Changes to a minibinder against an Oscillospiraceae peptidase-domain protein

The starting design was a 63-residue minibinder against a peptidase S24/S26A/S26B/S26C domain-containing protein from Oscillospiraceae. All structures and binding outcomes here were computed, not measured.

Target: MIKTTYEGELERSGKIIFTVRGVSMRPLFHEKTDAIVVKKCDIETLKNLDIVLHTRPSPKGLQYVLHRIVGRKNDGNYIIAGDNCVSFDVVPPQDILGVVDSAQRGNKPIRLEGLRYNLYEKLWCKPYKMRFFVLRFRNRFRSIRKKMRSAVR

Starting design: MEEEEEELERRLALILAMARSLGWEVTFAKVDVDRNRIEAVFFDPNEDGRTYYSFDDGDDDDD

Predicted structure:
Amino acid sequence: MIKTTYEGELERSGKIIFTVRGVSMRPLFHEKTDAIVVKKCDIETLKNLDIVLHTRPSPKGLQYVLHRIVGRKNDGNYIIAGDNCVSFDVVPPQDILGVVDSAQRGNKPIRLEGLRYNLYEKLWCKPYKMRFFVLRFRNRFRSIRKKMRSAVR
Amino acid sequence: MEEEEEELERRLALILAMARSLGWEVTFAKVDVDRNRIEAVFFDPNEDGRTYYSFDDGDDDDD
């Protein structure tokens, strides 16, 4: 039985298949139906709007995060945020382990290219500050609706 | 525990389906409910027999 870390396997073979967890990359990725391939990447090949696997420290140890590059600071660190998130991480290049190569919902590919995908990236993903505003507003509306539903009962 | 086992089996099925779409053959696949872990080993006949390992042990979940 092979025992390794995600970092070690990416270095050894170059690819890992993951299933999607959580809702942070909605609407692009769905947590119950989607699988993705992450490939080892050279830092020099990373582009804005690439979806990457990176690490983040947490109280429970090292956390693995799959989110989108939305900018780069002058010091070389990346600004990375989920498509459905209201905040970002500042991530040094050495914490980026790989890039999403492909994705699939059940047995059907999720298109990560083409006109519809380019419009999604341009209109939703790239303007992340506007997206944060929209998502915070949506979250406030959802909270109000939840309170109104409880009061009716 | 039945819901947890069903979740692990669902995740493994998605991983296996993705591997098949890539043209990879399944060498080994396992669901370990007690460890909340899935793992699979694949063989790519088109890249000189390169093997791939995929696994998920739930440690990536946020609280």

The binder's first helix laid L14, I15 and M18 across target I17, T19, T33, A35 and V37. Its third strand made backbone hydrogen bonds from T51, Y53 and F55 to target R12, E9 and Y6. In its acidic tail, D62 hydrogen-bonded to target Q63.

For the D61→V, D62→S, D63→A mutant, the predicted strength of binding grew. Where D61 had grazed target R21, valine settled among target Y6, F18, V20, L53, Y64 and L66. A63 reached target V20, M25 and L66, and all three new residues made backbone-to-backbone hydrogen bonds with the target. Shedding charge probably let the tail enter this largely nonpolar site. This became the running best.

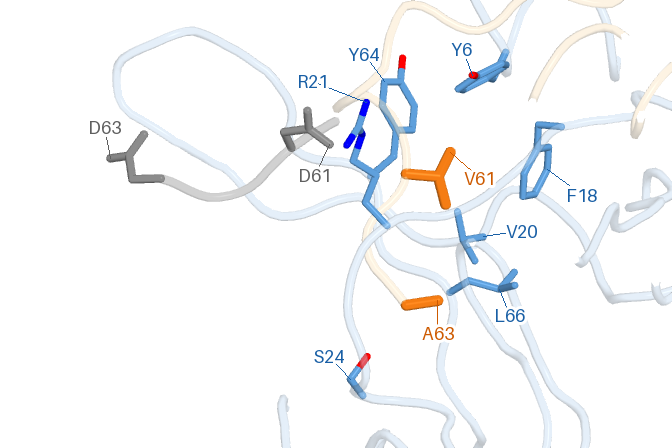
D61→V and D63→A, with the old binder laid onto the new pose, old side chains gray, new ones orange, and target residues including Y6, F18 and L66 blue. Only one of the repeated predictions is pictured each time, with dashes for its possible hydrogen bonds; a bond that most other predictions lack is treated as absent in the text.

Against the running best, M18→F, Y52→I and A63→Q were predicted to make a poorer binder. F18 kept methionine's contacts, but I52 only brushed target S13 and K15, where tyrosine had rested. Q63 left target V20, M25 and L66, perhaps being too long and polar to replace alanine. The changes were dropped.

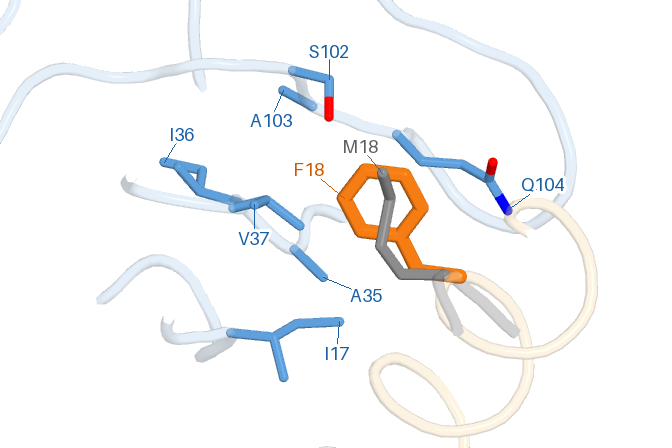
M18→F beside target I17, A35, V37 and Q104.

A17→S with T51→P likely disfavored complex formation strongly, and was discarded. S17 added hydrogen bonds to target Q104 and G106, but P51 lost the backbone bond to target R12. Proline lacks an amide hydrogen and may have distorted the third strand.

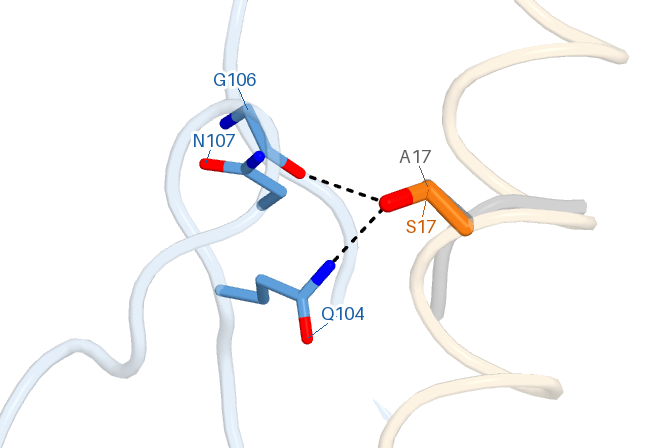
A17→S beside target Q104, G106 and N107.

For R10→M, L14→F and D56→E, computed binding strength held about level, so the running best stood. M10 gave up arginine's contacts with target K32, F14 traded target T19 for G106, and E56 added packing against target F18 and T19. Either these differences mattered little or they cancelled.

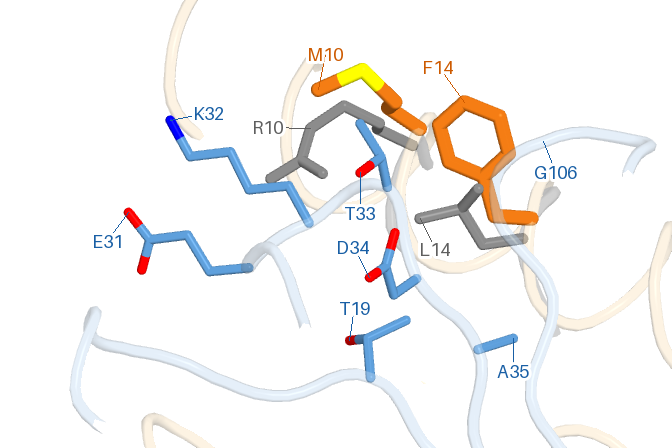
L14→F and R10→M near target T19, K32, T33 and G106.

A19→E, R50→I and Y52→H were predicted to leave a far poorer binder than the running best, and were not kept. E19 put a charge against nonpolar target I17, a plausible cost. H52 moved from target S13 and K15 to M1 and T4, while I50 took over binder T51's bond to target R12, suggesting that the strand had slipped.

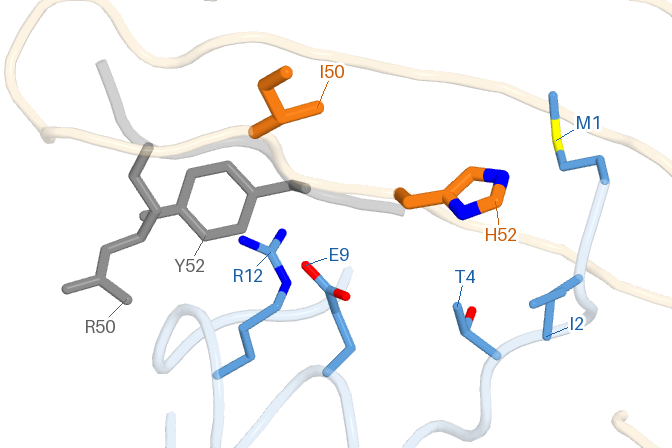
Y52→H and R50→I near target M1, T4, E9 and R12, with the old binder laid onto the new pose.

S54→D with D60→T likely disfavored complex formation, and was set aside. T60 gained contact with target R21, but D54 lost serine's packing and hydrogen bond with target I17. Aspartate cannot normally donate a side-chain hydrogen bond, which might explain that loss.

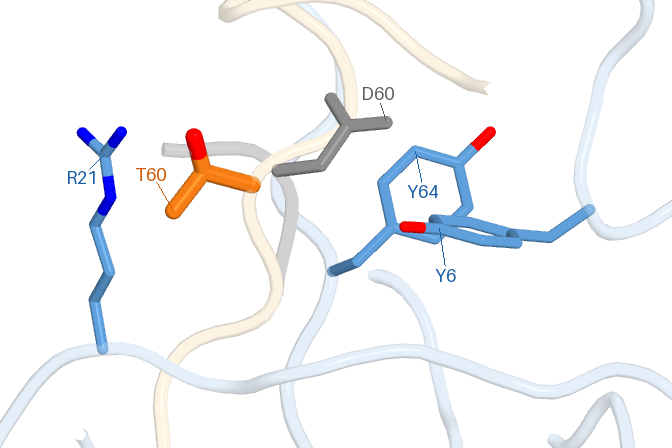
D60→T near target Y6, R21 and Y64.

For L14→I, S54→N and D60→E, predicted binding strength shrank, and the running best stayed. I14 added target A35, and E60 met target R21. N54 bonded to the backbone of target I2 instead of I17, and binder T51 and Y52 lost contacts. Serine's small hydroxyl side chain may seat this strand better.

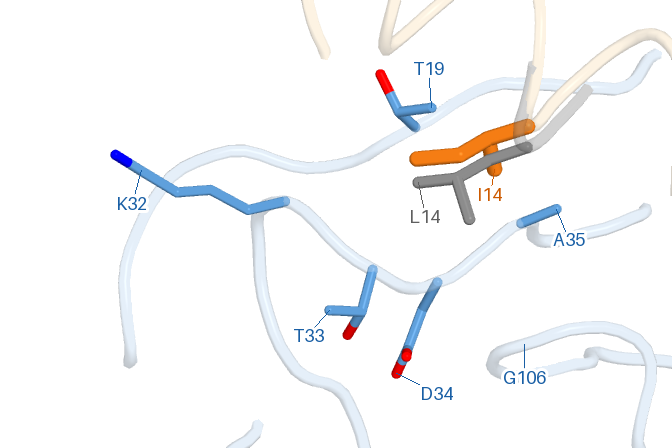
L14→I beside target T19, T33 and A35.

Against the running best, R11→L, F55→Y and G58→Q were predicted to give a much poorer binder. L11 lost arginine's hydrogen bonds to target T19 and V20. Y55 shifted from target T4, T5 and I16 toward I17 and F18, possibly to satisfy its hydroxyl. Position 58 still had no lasting contact. None was retained.

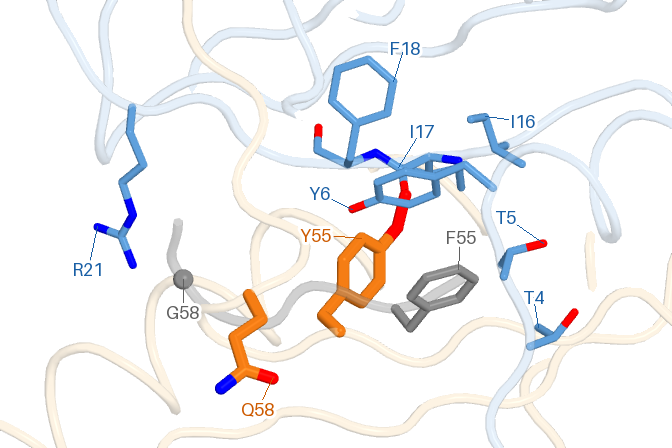
F55→Y and G58→Q near target Y6, I17, F18 and R21.

M18→I with W24→Y likely worked against complex formation, and was dropped. I18 lost target I17 and S102 while gaining A103, perhaps because it is shorter and branched. In a binder loop, Y24 replaced tryptophan's packing against target K15 with a hydrogen bond.

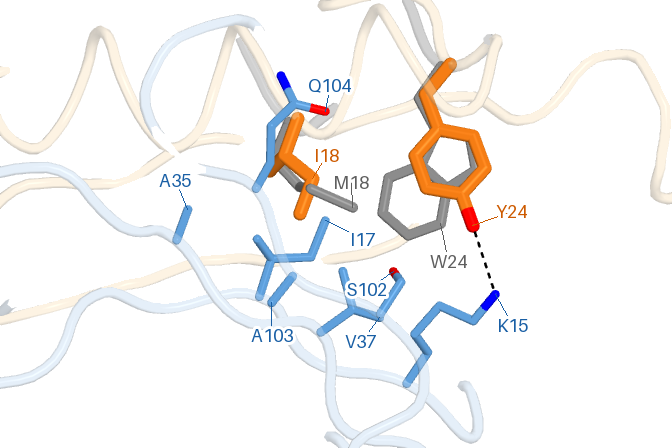
M18→I and W24→Y beside target K15, I17, V37 and S102.

For E7→D with Y53→K, modelled binding strength fell, and neither change was kept. Binder E7 had no stable contact in the running best, and D7 only skimmed target R21. K53 held target E9 but lost T4, suggesting that an opposite charge near E9 did not make up for the ring.

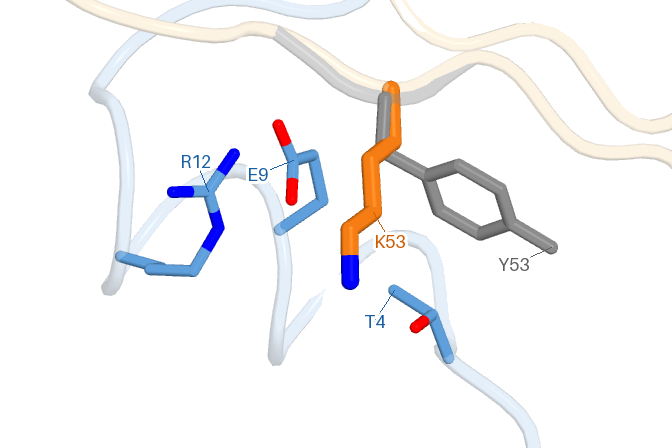
Y53→K beside target T4, E9 and R12.

I15→M and F55→E were predicted to produce a far poorer binder than the running best, and were discarded. M15 kept target I17 but lost F18 and T19. E55 merely grazed target Y6, where phenylalanine had covered T4, T5, Y6 and I16. A carboxylate probably suited that surface poorly.

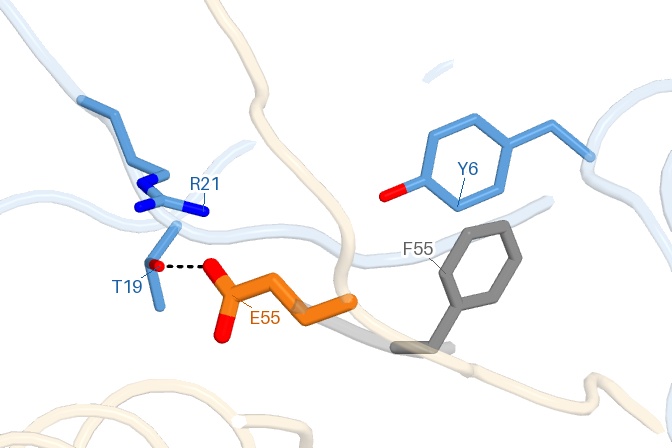
F55→E near target Y6, T19 and R21, with the old binder laid onto the new pose.

T51→Q, G58→Q and V61→S likely disfavored complex formation, and were not carried forward. Q51 preserved the backbone bond to target R12, and Q58 hardly met the target. S61 stayed by target Y64 but gave up valine's other contacts, and binder S62 lost its backbone bonds. The tail seemed to need a nonpolar anchor.

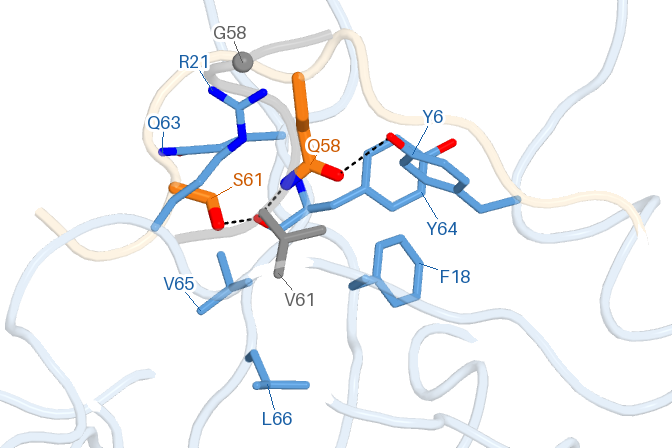
V61→S and G58→Q near target Y6, F18, Y64 and V65, with the old binder laid onto the new pose.

For L14→K, M18→R and Y52→H, predicted binding strength shrank sharply, and the running best remained. No reliable pose emerged, so contacts could not explain the result. Two positive charges on the helix face that had covered target I17, T19 and V37 were a plausible cause.

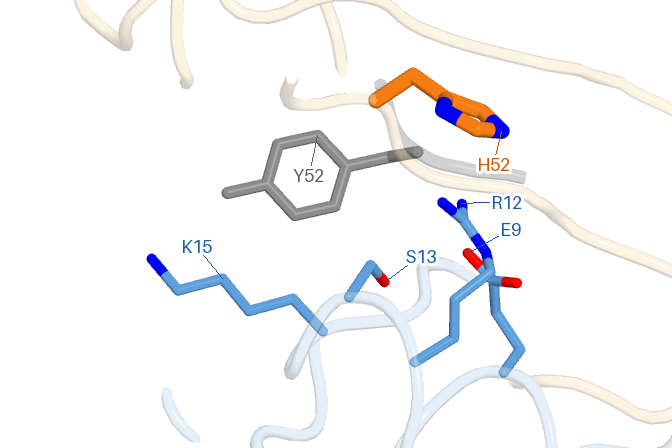
Y52→H near target E9, R12, S13 and K15, with the mutant laid onto the earlier design's pose.

Against the running best, Y52→Q and Y53→T were expected to make a weaker binder. Q52 found a hydrogen bond to the backbone of target K15, but T53 scarcely reached target T4 and E9. Binder S54, F55 and D56 also lost contacts, as though removing both rings loosened the strand. The pair was dropped.

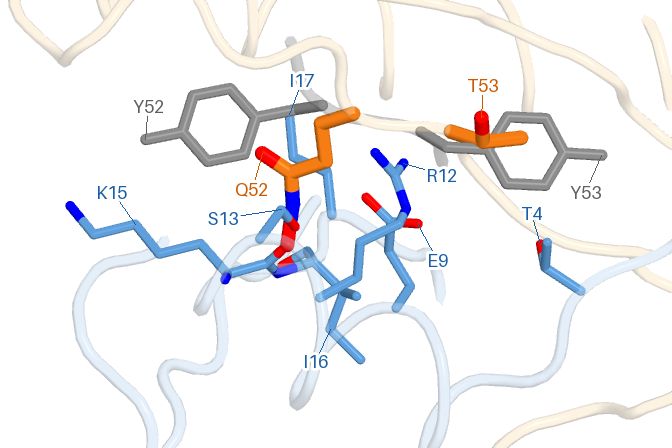
Y52→Q and Y53→T beside target T4, E9, S13 and K15.

R10→Y, M18→Y and Y52→Q likely hindered complex formation severely, and were set aside. Y10 kept hold of target K32, and Y18 added hydrogen bonds to target S102 and A103. However, Q52 lost the packing against target S13 and K15, and binder A17, W24 and T51 lost contacts too. Crowding at position 18 or the missing ring at 52 could have been responsible.

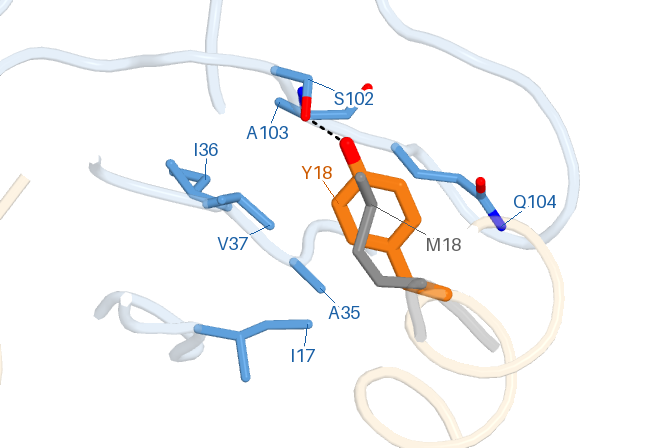
M18→Y beside target I17, V37, S102 and A103.

For F43→Y with D56→Q, the predicted strength of binding grew. Position 43, on the binder's second strand, had no stable target contact before or after. Q56 kept aspartate's hydrogen bond to target T19, and added packing and a bond to that residue's backbone. Glutamine's reach and donor group may have helped, though neither change was tested alone. This became the running best.

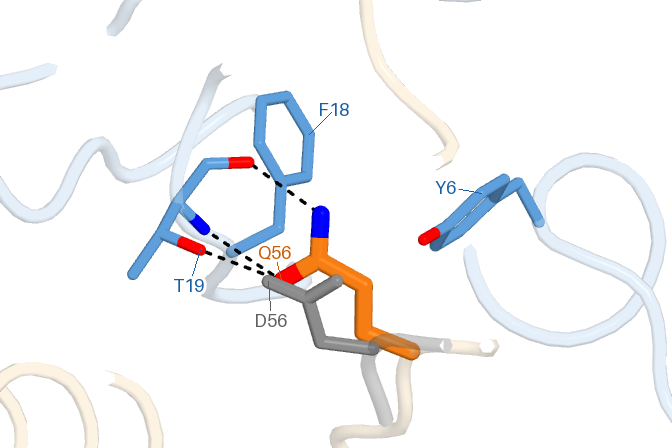
D56→Q beside target Y6, F18 and T19.

Against that running best, M18→L, E25→R and Y52→I were predicted to leave a poorer binder, and were not kept. L18 retained most of methionine's contacts, and position 25 stayed off the interface. I52 again only brushed target S13 and K15, suggesting it could not stand in for the ring, and binder R10 let go of target K32.

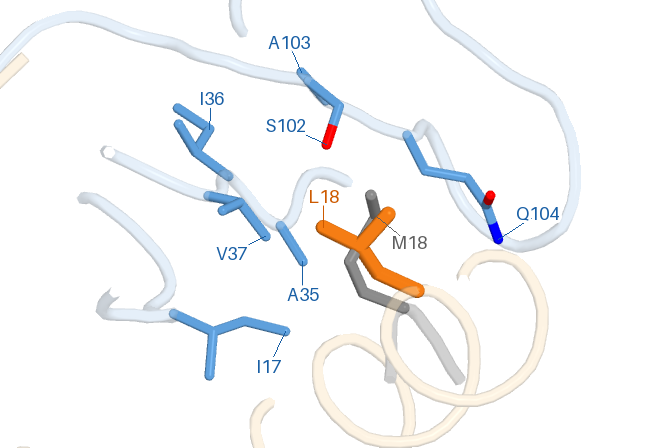
M18→L beside target I17, A35, V37 and Q104.

The best design overall carried F43→Y, D56→Q, D61→V, D62→S and D63→A. It had a confidently modelled interface and was predicted to bind far better than the start.

Final design: MEEEEEELERRLALILAMARSLGWEVTFAKVDVDRNRIEAVFYDPNEDGRTYYSFQDGDDVSA

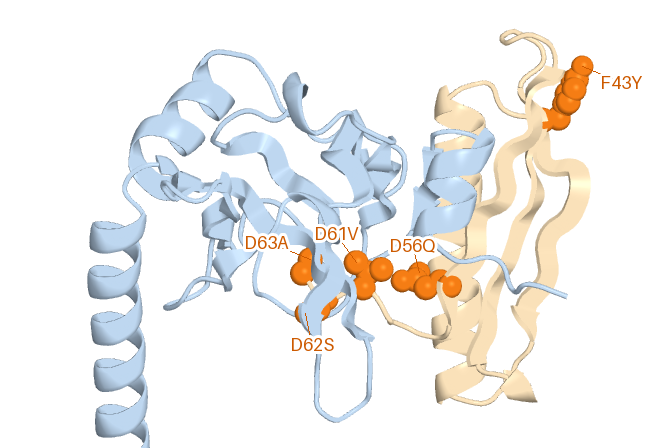
The whole final complex, with the target pale blue, the binder pale orange and side chains that differ from the start as orange spheres.

The predictions favored a binder ending in small, uncharged residues, with nonpolar V61 against target Y6 and F18, S62 pairing with the target backbone, and A63 against target V20, M25 and L66. On the binder's third strand they favored rings at 52, 53 and 55, serine at 54, and glutamine at 56 (tested only with Y43). On the helix they favored nonpolar L14, I15 and M18, with R11 bonding to target T19. Mutants fared worse when they carried proline at binder position 51, charges on the nonpolar helix face or at 53 to 55, polar residues at 61 or 63, or any tested replacement for M18 or Y52. Every mutant combined changes, so each single-position preference remains an inference.